The target is a CBS domain-containing protein.

Target sequence: MNILFFLSPKQDLMYVYDDFTLRQTLEKWENNRYASIPVLNRKGEYVGTLTEGDILWGLKKYHGLDLEAAEDVPISSFAHKRDYKAVTVSTSMDQLIEAAMNQNFVPVVDDRGMFIGIVRRQAIIRYCYDKTRAEQSAAKPARRREMASAAAN

Starting minibinder sequence: SLEEILEELREALRDYDRLLRIFTREIRKTKRAFRRGEISRKEFLELHGELMRVYRRLKRDYKGVYREFRRRGGNDWEEFDFNQPI

The two are predicted to dock like this:
Amino acid sequence: MNILFFLSPKQDLMYVYDDFTLRQTLEKWENNRYASIPVLNRKGEYVGTLTEGDILWGLKKYHGLDLEAAEDVPISSFAHKRDYKAVTVSTSMDQLIEAAMNQNFVPVVDDRGMFIGIVRRQAIIRYCYDKTRAEQSAAKPARRREMASAAAN
Amino acid sequence: SLEEILEELREALRDYDRLLRIFTREIRKTKRAFRRGEISRKEFLELHGELMRVYRRLKRDYKGVYREFRRRGGNDWEEFDFNQPI
Repeated sequence: MNILFFLSPKQDLMYVYDDFTLRQTLEKWENNRYASIPVLNRKGEYVGTLTEGDILWGLKKYHGLDLEAAEDVPISSFAHKRDYKAVTVSTSMDQLIEAAMNQNFVPVVDDRGMFIGIVRRQAIIRYCYDKTRAEQSAAKPARRREMASAAAN
Repeated sequence: SLEEILEELREALRDYDRLLRIFTREIRKTKRAFRRGEISRKEFLELHGELMRVYRRLKRDYKGVYREFRRRGGNDWEEFDFNQPI
């Protein structure tokens, strides 16, 4: 199984740069349907993930949700790199699944650390679910014949 | 400004170029793996089909961005070589 099978490419994603202010981030997040967003540096390298929870706690730390006072704060102080580990195209399926157990999405980078997209946990789960149902459908006739043979005895 | 627009288009071209190179490499590896018997026909058809589907979309989108870049006077970007066999 190749990790690119599950890839949501960078150009399909909402992301922000680590030099974005909180104001710029909230303006871009307005149309984001997910609870978290990748953070890149200006070189295009993955540097972290920002969650809605990170925003909320950052605002609380900076003047009790006073957006005006926090408006110029760079979001780099909010992002938590330790919570999301990136993988490469050469990452094994076992390693991808392990990362997805701990992360809602897994950032994917190339050999130079440049962000190329993400793999969503849901995409892996959907694939496994569809594969399981296809295997159950293929197995039904054989299992039915086996049960019928036993009953005839 | 025009220069800001051109830089945004360059950045997009750079991102698409990176992905196109990765998909080209992985498509070639998948074909080799199948020719060597390292993956089944079912595995090959599933993987190669998905890789090619995304590659064709990336190619279409790249060409659109490249056309817009050139239309706005951009002339400092070497177009991806789509004639290479994959």

Nothing here has been measured: every structure and every effect on binding is a computed prediction.

The first step is Y16W, in the binder's first helix, where Tyr16 rests against the target's Gln11. Introducing Y16W is predicted to lower binding sharply. The variant cannot be placed reliably on the target, so its contacts are unknown. The larger, two-ring side chain may not fit where tyrosine does. Tyr16 stays.

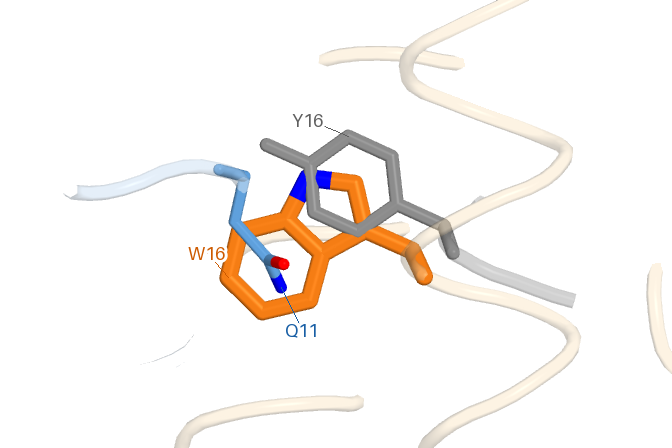
Y16W beside target Gln11, with the old side chain in gray, the new one in orange and the target in blue. In every panel, a dashed line is a polar contact in that particular model; a bond that most other predictions lack is treated as absent in the text.

Step 2, D15Y+R18V, alters the same helix. Binder Asp15 lies against target Lys10 and forms a salt bridge with it, while binder Arg18 pairs with target Asp110 and leans on Met114 and Ile116. Predicted affinity after these mutations stands below that of the best design so far. No dependable binding geometry emerges. Both salt bridges are forfeited and a bulky ring is added, but the loss cannot be assigned to either mutation alone.

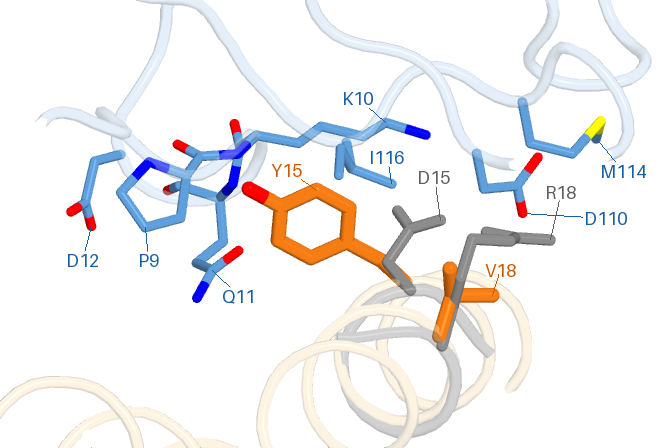
D15Y+R18V laid onto the earlier design's pose, with target Pro9, Lys10, Gln11, Asp12, Asp110, Met114 and Ile116.

Step 3, R18F+E50M, again replaces the arginine paired with target Asp110, along with Glu50 of the binder's second helix, which touches target Phe5. Modelled against the target, this variant shows a large loss in affinity. Its position is uncertain. Phenylalanine could in principle supply nonpolar contact, but it cannot match arginine's charge pairing; the methionine may also contribute to the loss.

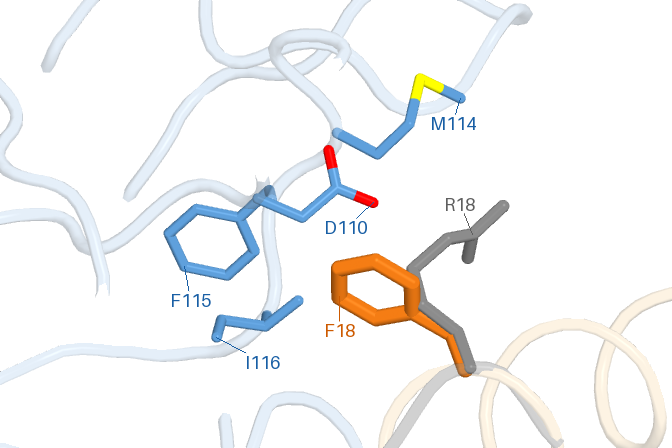
R18F laid onto the earlier design's pose, near target Asp110, Met114, Phe115 and Ile116.

Step 4 makes R57M+L58D in the second helix. Binder Arg57 forms a salt bridge with target Asp12, whereas binder Leu58 has no consistent partner on the target. With this variant, binding is expected to stay about level with the best design so far. Neither new residue holds a contact with the target, but binder Glu11 gains a salt bridge to target Lys10. The lost bridge may be dispensable, or the new one may offset it. The mutations are not kept.

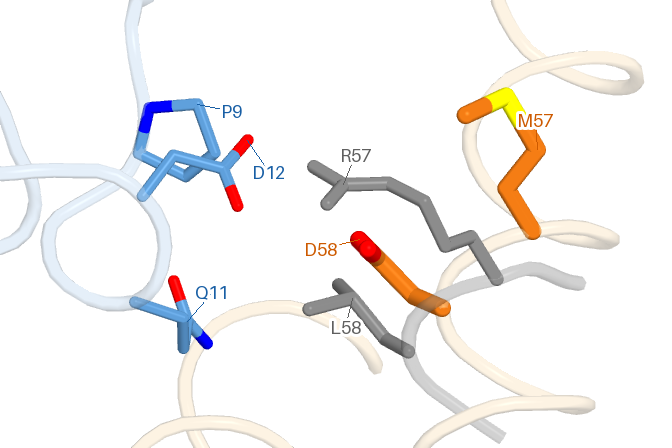
R57M+L58D, shown with target Pro9, Gln11 and Asp12.

In step 5, D15W changes only the binder aspartate that pairs with target Lys10. It would seem that D15W leaves predicted affinity much lower. The binder no longer has a well-defined place on the target. This single mutation shows that position 15 is sensitive in its own right, probably because a large ring is a poor substitute for a compact polar group beside the lysine.

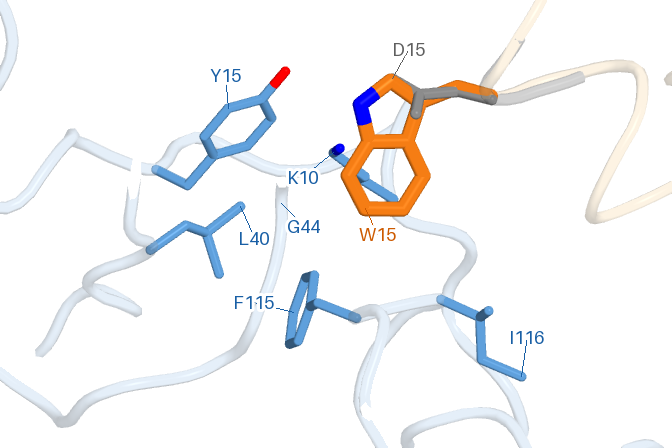
D15W laid onto the earlier design's pose, among target Lys10, Tyr15, Leu40, Gly44, Phe115 and Ile116.

Step 6 is F23H, at a first-helix phenylalanine that contacts target Leu4. Introducing F23H is predicted to raise binding greatly. Binder His23 contacts the same leucine, so the contacts alone do not explain the gain. One possibility is that a smaller, less hydrophobic side chain is easier to accommodate here. F23H is carried forward.

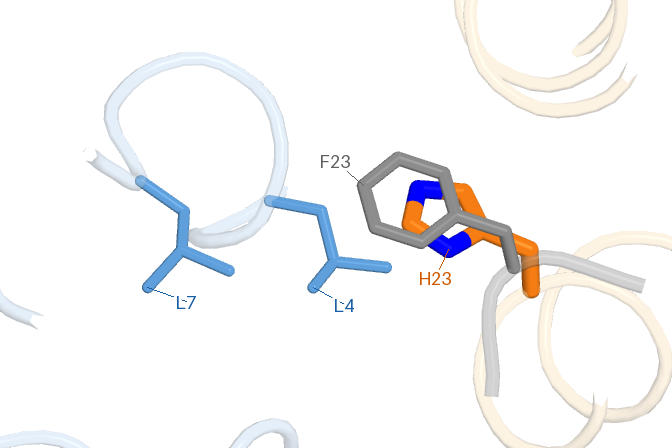
F23H, shown with target Leu4 and Leu7.

Step 7, D61R, reverses the charge of binder Asp61, a second-helix residue with no lasting target contact. Computed affinity after D61R stands above that of the best design so far. Binder Arg61 now forms a salt bridge with target Asp12, taking over from binder Arg57, and binder Leu47 gains contact with target Met1. A long, positive side chain plausibly suits the target's carboxylate better than a short, negative one. D61R joins F23H in the design.

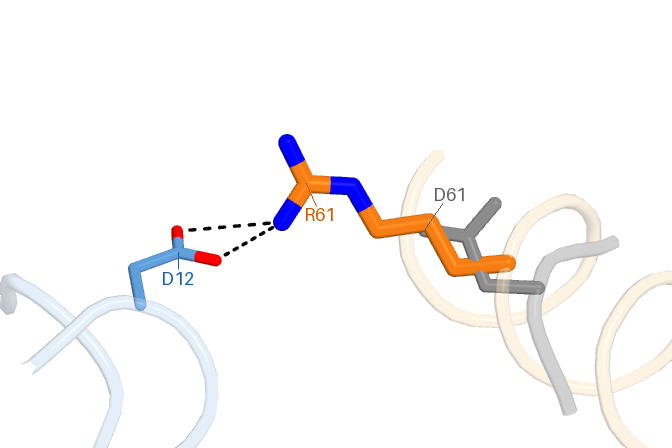
D61R, shown with target Asp12.

Step 8 makes L19Y+E26T in the first helix. Binder Leu19 sits against target Ile116; binder Glu26 hydrogen-bonds to target Asn2 and touches Leu4 and Val89. For this variant, the prediction is a large loss in affinity. No trustworthy arrangement of the complex results. Tyrosine may crowd a space suited to leucine, and threonine may be too short to reach the glutamate's partners, but the two effects cannot be separated.

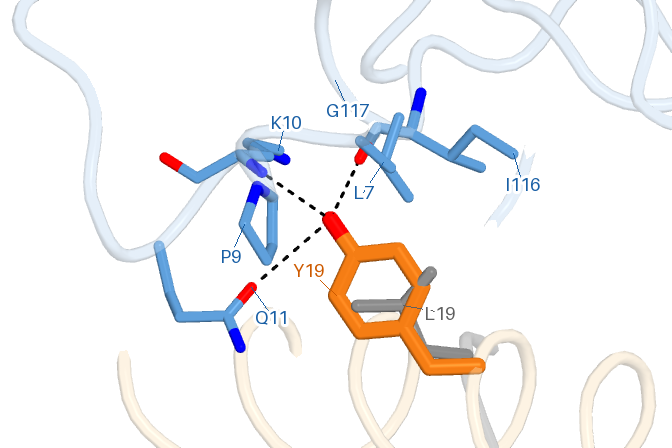
L19Y, shown with target Leu7, Pro9, Lys10, Gln11, Ile116 and Gly117.

Step 9 is E11Y, at a first-helix glutamate that now forms a salt bridge with target Lys10. Once this mutation is made, binding is expected to decrease steeply relative to the best design so far. Binder Tyr11 finds no stable partner, binder Arg14 sits close to the like-charged target Lys10, and binder Leu47 loses contact with target Met1. A poorly accommodated ring and the nearby repulsion could both matter, so the result does not establish that the salt bridge itself is essential.

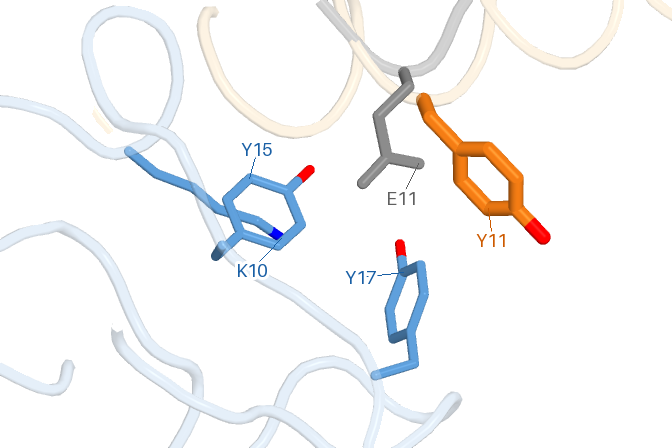
E11Y, shown with target Lys10, Tyr15 and Tyr17.

Step 10, D15H+E46Q, changes the binder aspartate paired with target Lys10 and a second-helix glutamate that grazes target Phe5. The pair appears to leave modelled affinity far lower. Its contacts cannot be read with any confidence. Given the result for D15W, the ring at position 15 is the likelier cause, although E46Q is not tested separately.

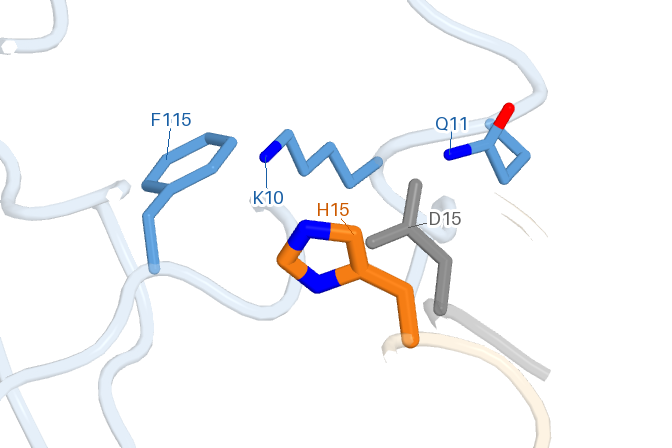
D15H, shown with target Lys10, Gln11 and Phe115.

Step 11 is L19Y+E50I, replacing binder residues that touch target Ile116 and Phe5, respectively. Introducing the pair is predicted to lower binding substantially. Again the binder has no clear position on the target. Both variants containing Tyr19 fare badly, which suggests that this site prefers leucine to a larger aromatic group, though each also carries a second mutation.

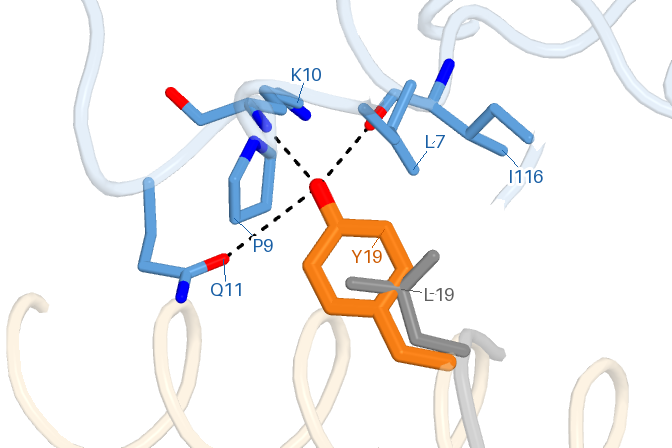
L19Y, shown with target Leu7, Pro9, Lys10, Gln11 and Ile116.

Step 12, D15L+R18L, puts leucines in place of the binder residues that bridge to target Lys10 and Asp110. Predicted affinity afterward stands far below that of the best design so far. The binder sits differently, with its Leu15 against target Leu7, Pro9 and Ile116 and its Leu18 against target Leu4. The original polar pair probably helps set the helix's position, a job that these new hydrophobic contacts do not appear to do as well.

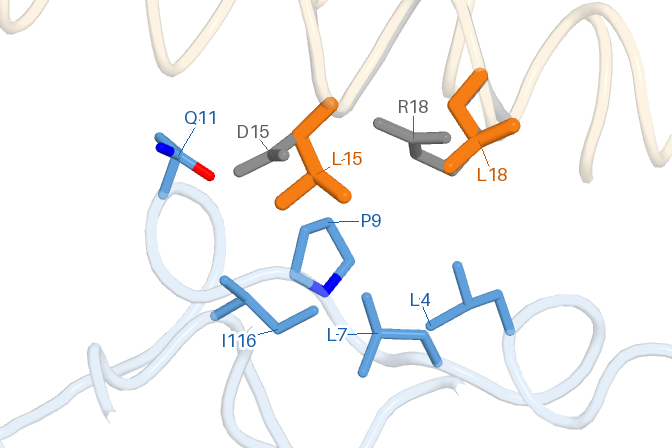
D15L+R18L with the old binder laid onto the new pose, near target Leu4, Leu7, Pro9, Gln11 and Ile116.

Step 13, H23A+E50G, trims a side chain from each of the first two helices. Binder His23 lies against target Leu4, and binder Glu50 against target Phe5. Modelled against the target, the variant shows a large gain in affinity. The new alanine and glycine only brush those partners, but contacts appear elsewhere: binder Glu11 hydrogen-bonds to target Tyr15, binder Ala12 meets target Gln11, and binder Leu51 meets target Asn2. Removing bulk may let both helices settle more favorably. That reading agrees with F23H, although neither mutation here can be credited alone. Both are carried forward.

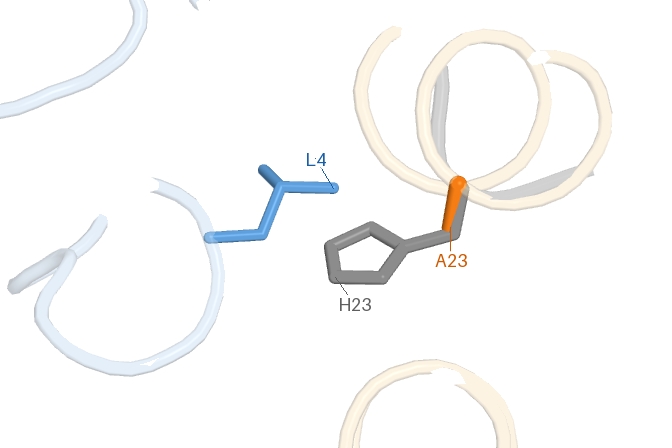
H23A, shown with target Leu4.

Step 14 is D15N. Binder Asp15 now hydrogen-bonds to target Gln11 as well as touching and pairing with target Lys10. With D15N, binding is expected to stay roughly level with the best design so far. The asparagine gives up the salt bridge but keeps the other two interactions. Binder Leu19 gains contact with target Leu7 and Pro9, while binder Glu11 loses its hydrogen bonds to target Tyr15 and Tyr17. Compact shape and hydrogen bonding seem to matter more at position 15 than charge. The design retains Asp15.

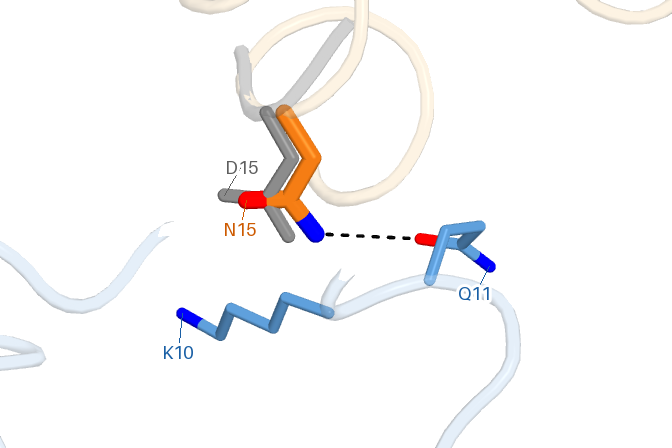
D15N, shown with target Lys10 and Gln11.

Step 15, E46V, replaces the second-helix glutamate that just reaches target Phe5. It would seem that E46V leaves predicted affinity about where it was. Valine makes equally slight contact, suggesting that this position is too peripheral for a hydrophobic group to help. The mutation is not adopted.

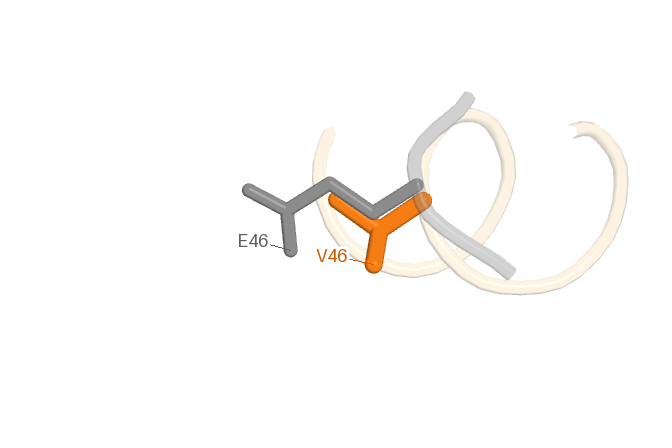
E46V, with no target residue near enough to be drawn.

Step 16 is L47D, at a second-helix leucine lying against target Met1 and Phe5. Introducing L47D is predicted to leave binding essentially intact. Binder Asp47 hydrogen-bonds to the backbone of target Met1, and binder Asp15 adds packing against target Gln11. These contacts may compensate for the lost nonpolar ones. With no clear advantage to the exchange, Leu47 remains.

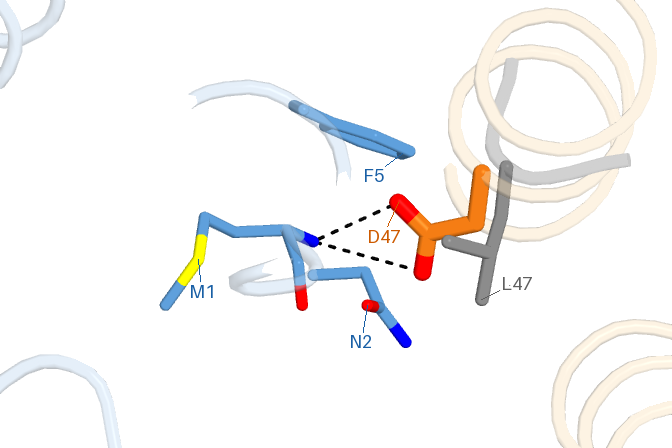
L47D, shown with target Met1, Asn2 and Phe5.

Step 17, E11R, reverses the charge of binder Glu11, which pairs with target Lys10 and hydrogen-bonds to target Tyr15 and Tyr17. Computed affinity after E11R stands about level with that of the best design so far. The arginine merely skims target Tyr17. The glutamate's polar network therefore seems to add little net strength, perhaps because water competes for the same groups, and the loss with E11Y more likely reflects something particular to tyrosine. Glu11 stays in the binder.

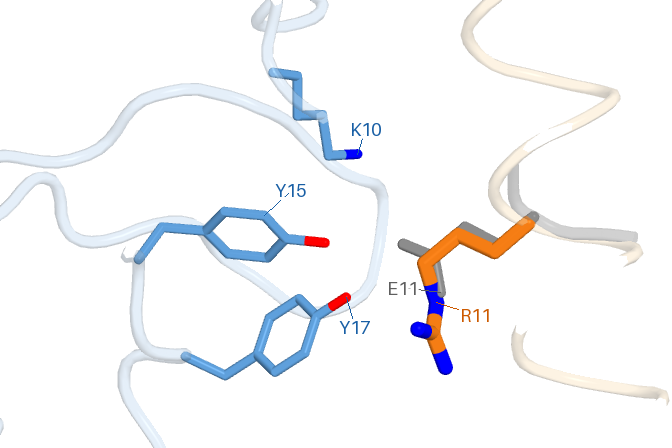
E11R, shown with target Lys10, Tyr15 and Tyr17.

Step 18, L47N, puts a neutral amide in place of the binder leucine that touches target Met1 and Phe5. For this variant, the prediction is no appreciable change in affinity. Binder Asn47 makes only glancing contact with both residues, and binder Glu11 loses its hydrogen bond to target Tyr15. Since two polar replacements are tolerated, hydrophobic packing at position 47 probably contributes little. L47N is not kept.

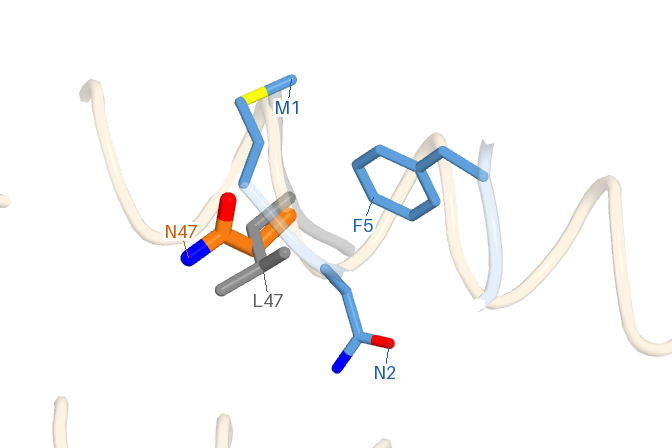
L47N, shown with target Met1, Asn2 and Phe5.

Step 19, E11D, shortens the binder side chain that reaches target Lys10, Tyr15 and Tyr17 while preserving its charge. Once this variant is considered, binding is expected to remain close to that of the best design so far. Binder Asp11 loses those interactions and only grazes target Gln11. Like E11R, it suggests that the network is dispensable, and the design is left unchanged.

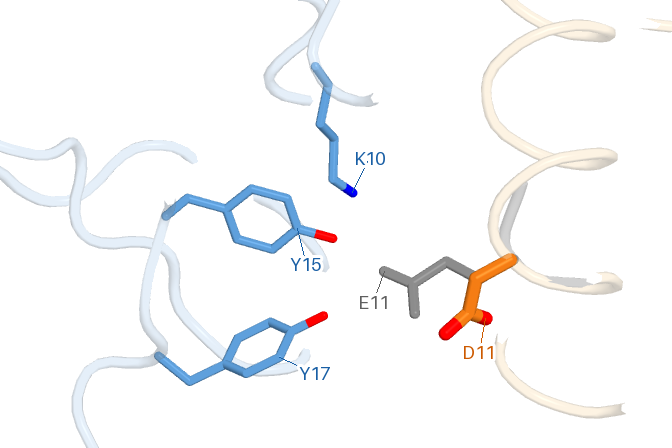
E11D, shown with target Lys10, Tyr15 and Tyr17.

The best design overall is the one from step 13, which differs from the start by F23A+E50G+D61R. It is predicted to bind far better than the starting design, and its interface is modelled with confidence.

Final sequence: SLEEILEELREALRDYDRLLRIATREIRKTKRAFRRGEISRKEFLELHGGLMRVYRRLKRRYKGVYREFRRRGGNDWEEFDFNQPI

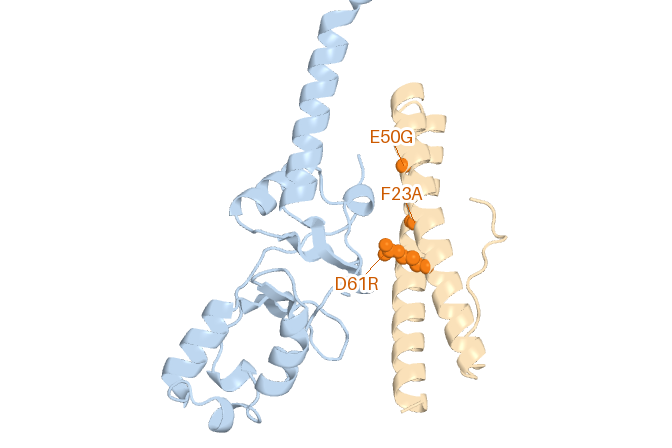
The whole final complex, with the target in pale blue, the binder in pale orange and the side chains that differ from the start as orange spheres.

For this target, the predictions favor two helices that cover a nonpolar patch and engage the polar residues around it. The binder's Leu19, Ile22, Leu51 and Val54 together cover the target's Leu4, Phe5, Val89 and Ile116, although of these binder residues only Leu19 is varied. Around them, the favored binder has a compact polar residue, Asp or Asn, at position 15 beside target Lys10, and Tyr16 against target Gln11. It also keeps Arg18 to pair with target Asp110 and Glu26 to reach target Asn2, both tested only in double mutants. Arginine at binder position 61, facing target Asp12, improves predicted binding, as does the combination of small residues at 23 and 50, opposite target Leu4 and Phe5.

Binder positions 46 and 47 tolerate the single substitutions tried, and position 11 accepts either charge. The predictions disfavor tyrosine at 11 and tryptophan at 15 or 16. On the less direct evidence of paired mutations, they also disfavor other rings at 15, tyrosine at 19, and hydrophobic replacements for the polar pair at 15 and 18.